Antibody edits against an ABM domain-containing protein

The binder covers a mostly helical surface of an ABM domain-containing protein from Burkholderiales, where aromatic and aliphatic side chains lie among polar and charged ones. It is an antibody Fv with a heavy and a light chain. All structures and binding effects described here come from computation, not experiment.

Target sequence: MITFVRRVRMRNGHFDEALRLLRQRVDYLWDQHGLKLELKIRFGGPVGEVALVSHHRDAAELEHLRQKLMFDAGSNQLLRALSEVTLAGETRDEIWMD

Starting binder: VH: EVQLQQSGAELVKPGASVKLSCTASGFVPLIETIHWVKQRPEKGLEWIGRIFPELGLTKYDPKFQDKATITADTSSNTAYLQLSSLTSEDTAVYYCAGVFETAFGYWGQGTTLTVSS VL: DIQMTQSPASLSASVGETVTITCRASGNVFIGLAWYQQKQGKSPQLLVYNTDNLMDGVPSRFSGSGSGTQYSLKINSLQPEDFGSYYCQHNFLLPWTFGGGTKLEIK

Predicted structure:
């Protein structure tokens, strides 16, 4: 069992648009791939930080999903839109094992 | 190649229920979801809903939420569309479809449903 | 939910002409737009996916374009086999709704 966490920093002045696009990404991954991605707002940390959290059976399952998303044109367009309202240098990915 | 084979035409009375089937064959692992589409001559194509057979997860257009139930049997690679409380508005051709590149690249041949007294 | 408005509803054209069918989405669909052709009595067939990618076997006289909320299918130099019905569909967030369709008839 592994947990994937992507921490994202929303750009000041753009929180409403960033949250809207992040919600759309959560919904898109659910609709298209059956992936449950949870959006968490960090309380007590860097202003505008959120986390996207998903759970996977193992690293192979996560890698299969990553490959599918790499070739998903709709997902890539959504990520491109997100890049305009988030801080790329502040994005961090973490993988946690049970 | 993926093939989708649908059940035969149905003639049913108002108020009844019907269960239509769609069986996948060929390289079935390429088909992660099965979608259902309704077509009436003057209304065009209407998306009903979809199922992830392996997960049992469904989602429906709100217009069909109380009309349609989509199920699947992974052991037979078959998806089902059940329509309840049939009226003349349900007379249509029903298609099942599979996804290629986020679009419907695979279509069943269609099942004609006629609701008549 | 995103609704698709397709125009025209019907279209008559001669062999050799160029026609354009348009679809407008009620919200951004991020290139998630497909076009289908349907011949009388047959299932729909996918022509274009992700806005402008042609399916294998689709003649190059077909082209898709657009972004955001405005999308088009263009058919250059119409051939007799091109008449039938055409539908757009967005496939961004569920529900994946269709346009109302365009019946293309050859004069």
């Amino acid at each position: 069992m592994i947990t994937f966490v992507r921490r994202v920093r929303m750009r000041n002045g753009h929180f409403d648009e960033a949250l809207r696009l992040l919600r759309q990404r959560v919904d898109y991954l659910w609709d298209q791939h059956g992936l449950k991605l949870e959006l968490k707002i960090r309380f007590g940390g860097p202003v505008g930080e959120v986390a996207l959290v998903s759970h996977h059976r193992d690293a192979a399952e996560l890698e299969h999903l990553r490959q599918k998303l790499m070739f998903d044109a709709g997902s890539n367009q959504l990520l491109r839109a997100l890049s305009e309202v988030t801080l790329a240098g502040e994005t961090r990915d973490e993988i946690w094992m049970d | 190649e993926v093939q989708l084979q649908q059940s035969g035409a149905e003639l049913v009375k108002p108020g009844a229920s019907v269960k239509l089937s769609c069986t996948a064959s060929g390289f079935v692992p390429l088909i992660e979801t099965i979608h259902w589409v309704k077509q009436r001559p003057e209304k065009g194509l209407e998306w009903i809903g979809r199922i992830f057979p392996e997960l049992g997860l469904t989602k429906y257009d709100p217009k069909f939420q109380d009309k349609a139930t989509i199920t699947a049997d992974t052991s037979s690679n078959t998806a089902y569309l059940q329509l309840s409380s049939l009226t003349s508005e349900d007379t249509a051709v029903y298609y099942c479809a599979g996804v290629f590149e986020t679009a419907f690249g695979y279509w069943g041949q269609g099942t004609t449903l006629t609701v008549s007294s | 939910d995103i609704q698709m408005t397709q125009s025209p509803a019907s279209l008559s054209a001669s062999v050799g002409e160029t026609v354009t069918i348009t679809c407008r989405a009620s919200g951004n669909v991020f290139i998630g737009l497909a076009w289908y052709q349907q011949k009388q009595g047959k299932s729909p067939q996918l022509l274009v996916y992700n806005t402008d990618n042609l399916m294998d076997g689709v003649p190059s006289r077909f082209s898709g374009s657009g972004s955001g909320t405005q999308y088009s299918l263009k058919i250059n130099s119409l051939q007799p086999e091109d008449f039938g019905s055409y539908y757009c569909q967005h496939n961004f967030l569920l529900p994946w709704t269709f346009g109302g369709g365009t019946k293309l008839e050859i004069k």

Numbering is sequential along each chain and follows no antibody scheme. Binder residues are marked heavy or light; all others belong to the target. Each mutant is compared with the parent sequence, the best design up to that point.

1. Q: What follows from changing heavy threonine 102 to asparagine and light phenylalanine 92 to tyrosine?

A: The mutant ranks worse and is dropped. In CDR-H3, heavy Asn102 hydrogen-bonds to Tyr28 and Asp72, which threonine only grazes. In CDR-L3, light Tyr92 gains a hydrogen bond to Gln24 but loses packing against Leu78. The new bonds may not repay the cost of burying polar groups, though either edit could be responsible.

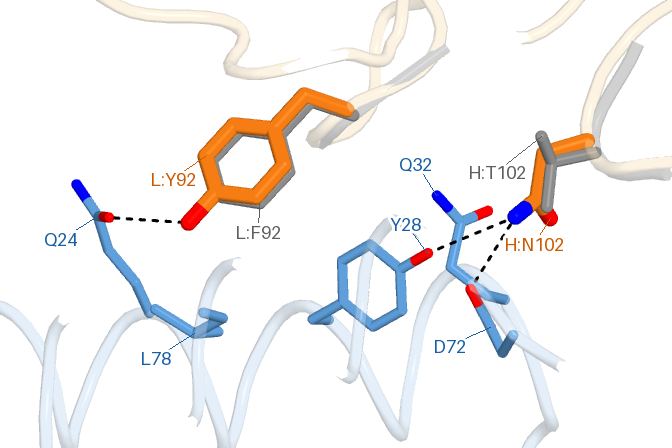
Light phenylalanine 92 to tyrosine and heavy threonine 102 to asparagine near target Gln24, Tyr28, Asp72 and Leu78, with old side chains gray, new ones orange and target residues blue. In every panel, a dashed line is a polar contact in that particular model; a bond that most other predictions lack is treated as absent in the text.

2. Q: How do heavy phenylalanine 52 to proline and light leucine 93 to phenylalanine fare?

A: The calculation strongly disfavors them and finds no reliable binding arrangement. In the parent sequence, which stays, heavy Phe52 rests on His33 and Gly34, and light Leu93 on Asp27 and Tyr28. Proline might distort CDR-H2, or the new ring might crowd the helix.

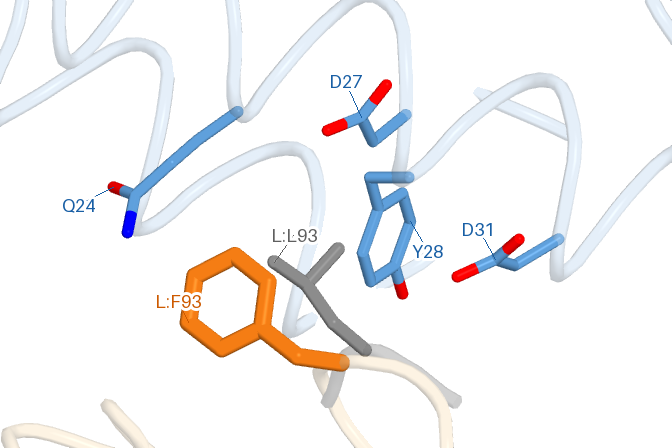
Light leucine 93 to phenylalanine, overlaid on the parent's pose, near target Asp27 and Tyr28.

3. Q: What about heavy leucine 55 to threonine with light tryptophan 96 to arginine?

A: This mutant ranks better and becomes the parent sequence. Light Arg96 hydrogen-bonds to Gln32 where tryptophan only packs, and a flexible donor plausibly suits that amide. Heavy 55 gives up a faint contact with Gly34. Elsewhere, heavy Thr102 settles against Gln32, and light Ile31 gains a backbone hydrogen bond to Gln77. Neither edit is tested alone.

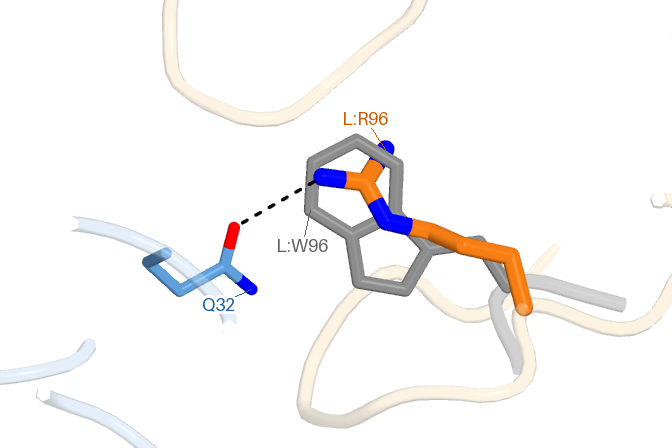
Light tryptophan 96 to arginine beside target Gln32.

4. Q: What does light leucine 94 to aspartate do?

A: It is predicted to boost binding and is kept. Light Asp94 retains the packing and backbone hydrogen bond with Asp31, despite bringing like charges together. Heavy Arg50 trades its bonds to the Trp30 and Asp31 backbone for a salt bridge with Asp31, and light Arg96 now bonds to that residue's backbone. The added acid may organize these arginines enough to outweigh the repulsion.

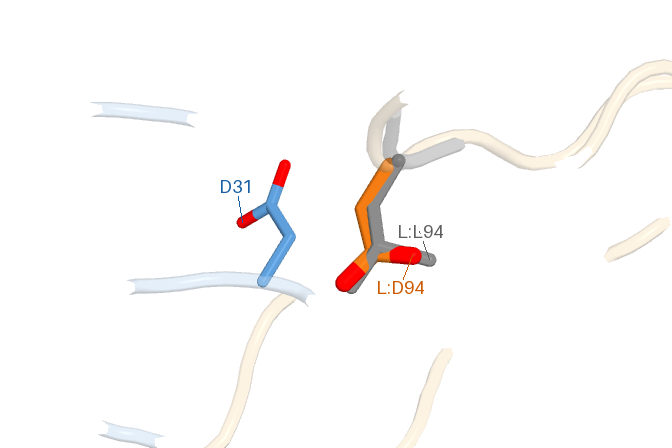
Light leucine 94 to aspartate beside target Asp31.

5. Q: How does light asparagine 91 to histidine with light phenylalanine 92 to leucine compare?

A: The pair is disfavored by the calculation and discarded. Both positions keep their backbone bonds to Gln32, but light Leu92 packs only against Tyr28, losing Gln24 and Leu78. Light Ile31 also loses its Ala73 contact and its bond to Gln77. Leucine may be too small to span the patch.

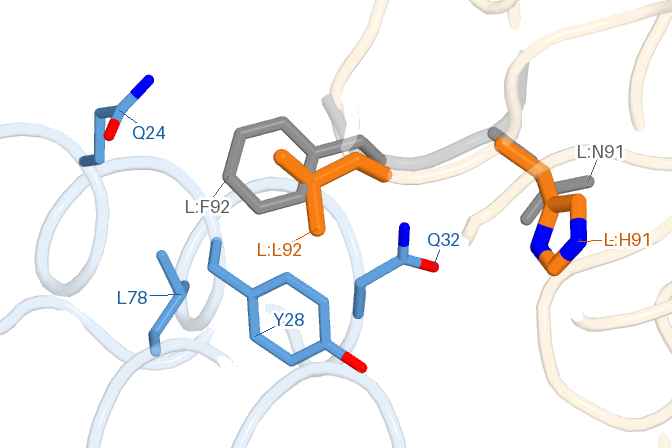
Light asparagine 91 to histidine and phenylalanine 92 to leucine near target Gln24, Tyr28, Gln32 and Leu78.

6. Q: What comes of heavy leucine 57 to asparagine and light glycine 32 to leucine?

A: The calculation favors this mutant, and both edits carry forward. Light Leu32 in CDR-L1 packs against Tyr28 and Gly74, where glycine makes no lasting contact. Heavy 57 lies against Trp30 either way. Filling the gap probably helps, even though light Ile31 loses its Ala73 contact and its bond to Gln77.

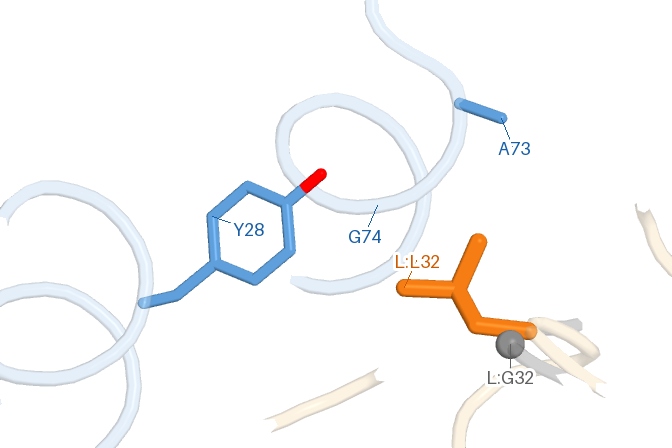
Light glycine 32 to leucine near target Tyr28, Ala73 and Gly74.

7. Q: And light leucine 32 to phenylalanine with light asparagine 91 to serine?

A: Predicted binding diminishes, so the parent sequence stands. Light Phe32 reaches the same Tyr28 and Gly74, and light Ser91 keeps the backbone bond to Gln32, but heavy Phe52 loses its packing on Gln32. The ring may be too bulky, though the contacts leave the cause unclear.

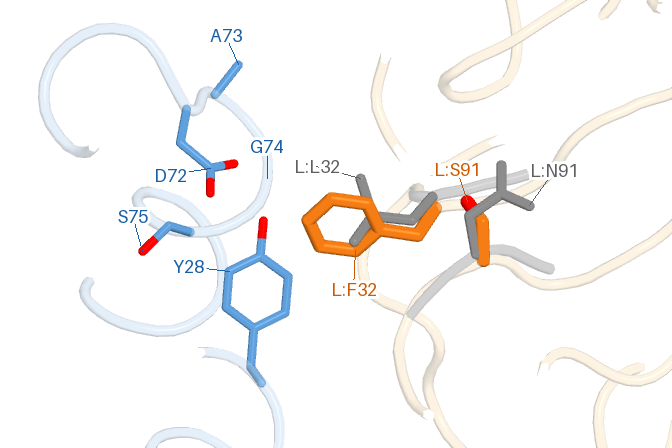
Light leucine 32 to phenylalanine and asparagine 91 to serine near target Tyr28 and Gly74.

8. Q: Where do light phenylalanine 30 to methionine and light asparagine 50 to leucine rank?

A: About level with the parent sequence, which is retained. Light Met30 holds Gln77 but lets go of Leu21 and Leu78, while light Leu50 in CDR-L2 firms up a marginal contact with Ala73. Heavy Thr102 loses its packing on Gln32. These gains and losses may cancel.

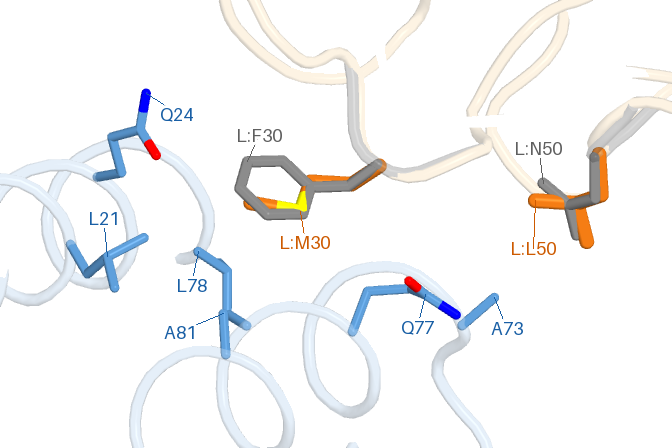
Light phenylalanine 30 to methionine and asparagine 50 to leucine near target Leu21, Ala73, Gln77 and Leu78.

9. Q: What is the effect of heavy isoleucine 31 to leucine and light phenylalanine 30 to tyrosine?

A: The ranking barely moves, and neither is adopted. Heavy 31 has no stable target contact in either form. Light Tyr30 keeps Gln77 and Leu78 and exchanges Leu21 packing for a hydrogen bond to Gln24, apparently an even trade.

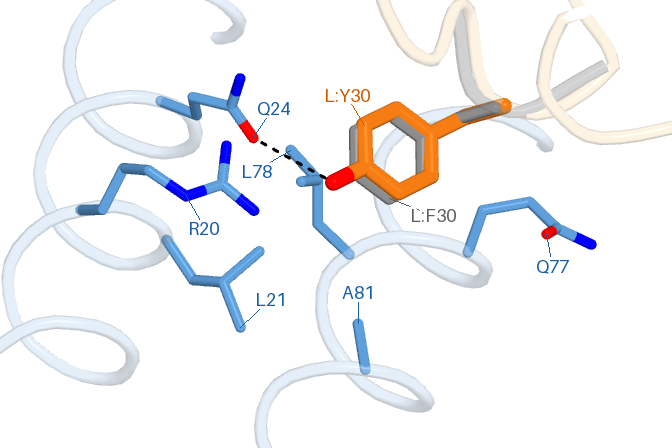
Light phenylalanine 30 to tyrosine near target Leu21, Gln24, Gln77 and Leu78.

10. Q: How do heavy glutamate 32 to aspartate and heavy asparagine 57 to leucine perform?

A: The calculation is essentially indifferent, so the parent sequence stays. The shorter acid in CDR-H1 still forms a salt bridge with Lys68, and the restored leucine still rests on Trp30. This suggests that light Leu32 supplies most of the gain in mutant 6.

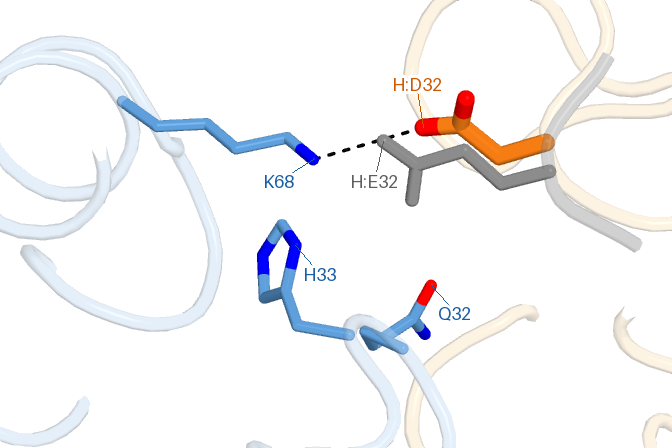
Heavy glutamate 32 to aspartate near target Gln32, His33 and Lys68.

11. Q: What happens with light phenylalanine 30 to threonine and light phenylalanine 92 to glutamine?

A: The mutant ranks far worse and is rejected. Light Thr30 merely brushes Gln24 and Gln77, light Gln92 only skims Gln24, Tyr28 and Gln32, and the binder shifts position. Smaller polar side chains seem unable to replace the rings covering Leu21, Tyr28 and Leu78.

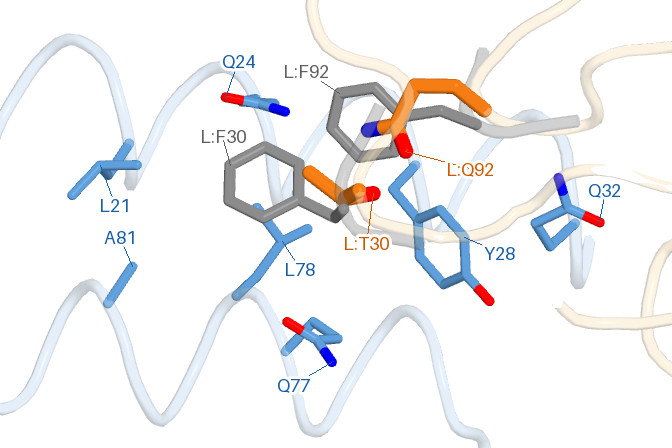
Light phenylalanine 30 to threonine and phenylalanine 92 to glutamine near target Leu21, Gln24, Tyr28, Gln77 and Leu78.

12. Q: What about light phenylalanine 92 to histidine alone?

A: It is predicted to diminish binding and is not kept. The backbone bond to Gln32 survives, but packing against Gln24, Tyr28 and Leu78 disappears. This isolated edit suggests that the site needs a large nonpolar ring, consistent with mutants 1, 5 and 11.

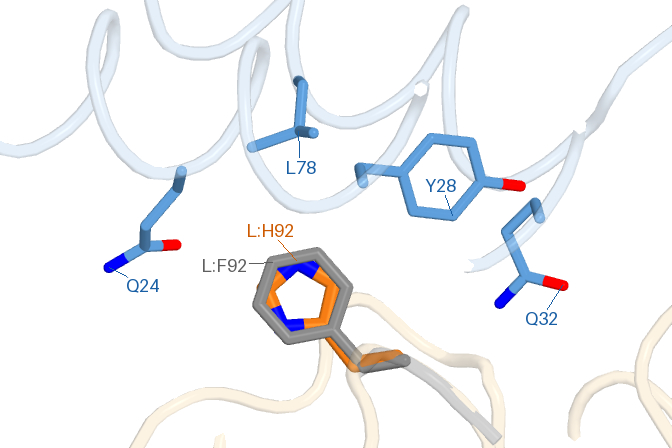
Light phenylalanine 92 to histidine near target Gln24, Tyr28, Gln32 and Leu78.

13. Q: What results from heavy glutamate 32 to glutamine?

A: Predicted binding is about unchanged, and glutamate stays. A hydrogen bond to Lys68 replaces the salt bridge, so the charge appears to add little.

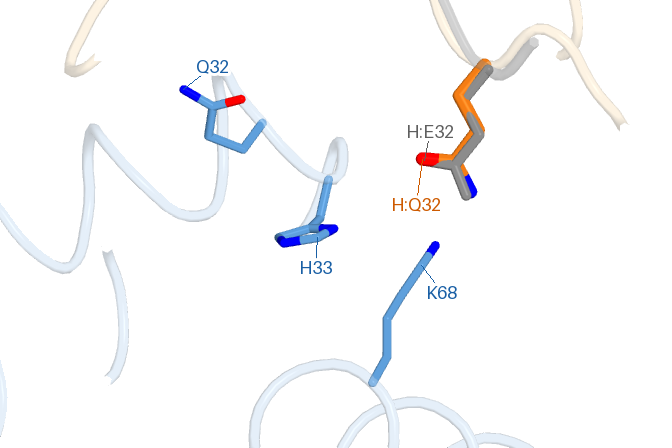
Heavy glutamate 32 to glutamine beside target Lys68.

14. Q: How does heavy glutamate 32 to aspartate fare with light aspartate 94 to leucine?

A: It ranks worse and is set aside. The Lys68 salt bridge persists, but heavy Arg50 reverts from its Asp31 salt bridge to bonding with the target's backbone. Light Asn91 and light Phe92 lose their backbone bonds to Gln32. Since mutant 10 tolerates heavy Asp32, losing light Asp94 is the likely cause, matching mutant 4.

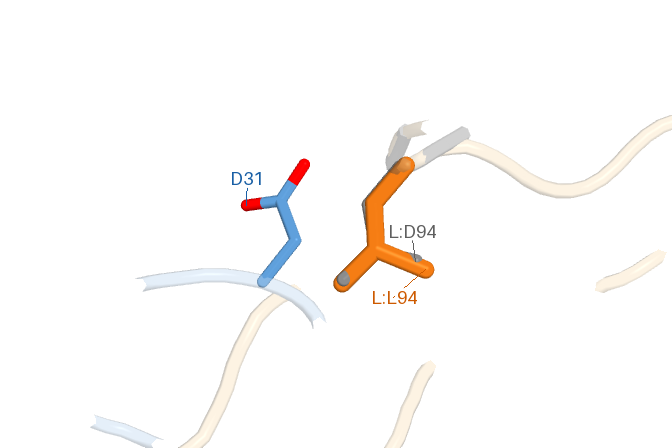
Light aspartate 94 to leucine beside target Asp31.

15. Q: What do heavy glutamate 32 to glutamine and light asparagine 50 to isoleucine yield?

A: A near tie, leaving the parent sequence in place. Heavy Gln32 now only grazes Lys68, His33 and the target's Gln32, while light Ile50 packs against Ala73. Both sites seem to matter little, unless the effects offset.

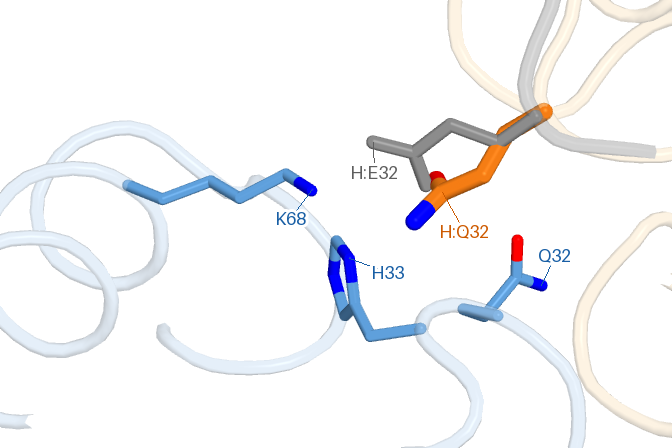
Heavy glutamate 32 to glutamine near target Gln32, His33 and Lys68.

16. Q: What follows from heavy lysine 59 to valine and light phenylalanine 30 to valine?

A: The mutant is strongly disfavored by the calculation and dropped. Heavy Val59 cannot form lysine's salt bridge with Asp31, and light Val30 loses Leu21 and Leu78 and scarcely reaches Gln77. Light Phe92 and light Arg96 also lose hydrogen bonds to Gln32. The polar network and the packing both suffer, so their shares cannot be separated.

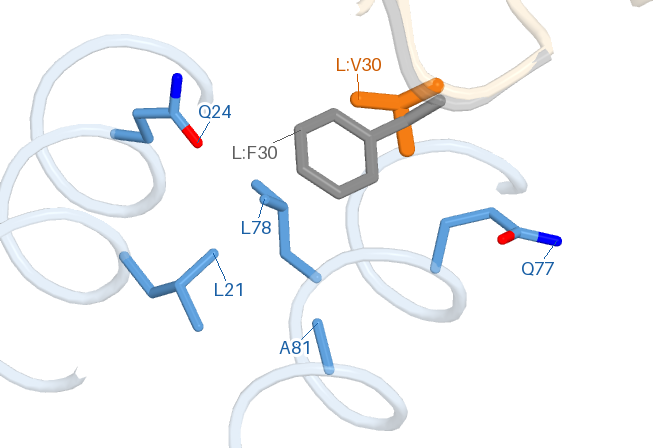
Light phenylalanine 30 to valine near target Leu21, Gln77 and Leu78.

The best design is mutant 6, which ranks far better than the start and has a confidently predicted interface. It carries heavy Thr55 and Asn57 and light Leu32, Asp94 and Arg96.

Final binder: VH: EVQLQQSGAELVKPGASVKLSCTASGFVPLIETIHWVKQRPEKGLEWIGRIFPETGNTKYDPKFQDKATITADTSSNTAYLQLSSLTSEDTAVYYCAGVFETAFGYWGQGTTLTVSS VL: DIQMTQSPASLSASVGETVTITCRASGNVFILLAWYQQKQGKSPQLLVYNTDNLMDGVPSRFSGSGSGTQYSLKINSLQPEDFGSYYCQHNFLDPRTFGGGTKLEIK

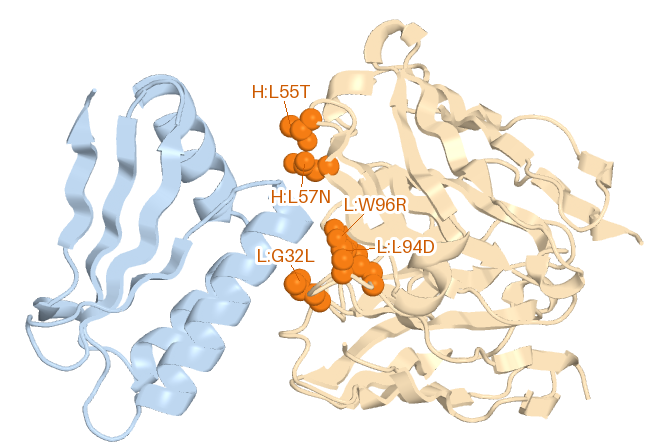
The whole final complex, with the target pale blue, the binder pale orange and side chains that differ from the start as orange spheres.

For this target, the predictions favor nonpolar cover over Leu21, Tyr28, Gly74 and Leu78. That means phenylalanine at light 92, leucine at light 32 and 93, and a large side chain at light 30, where tyrosine and methionine appear tolerated. Around Asp31 and Gln32 they favor a polar network of heavy Arg50 and Lys59 with light Arg96 and Asp94, supported by CDR-L3 backbone bonds. Heavy Phe52 covers the adjoining His33 and Gly34. Heavy 32, heavy 57 and light 50 accept the alternatives tried.

The predictions argue against smaller or more polar residues at light 92 and against leucine at light 94. Evidence from paired edits also discourages small side chains at light 30, extra bulk at light 32 or 93, proline at heavy 52 and removal of heavy Lys59.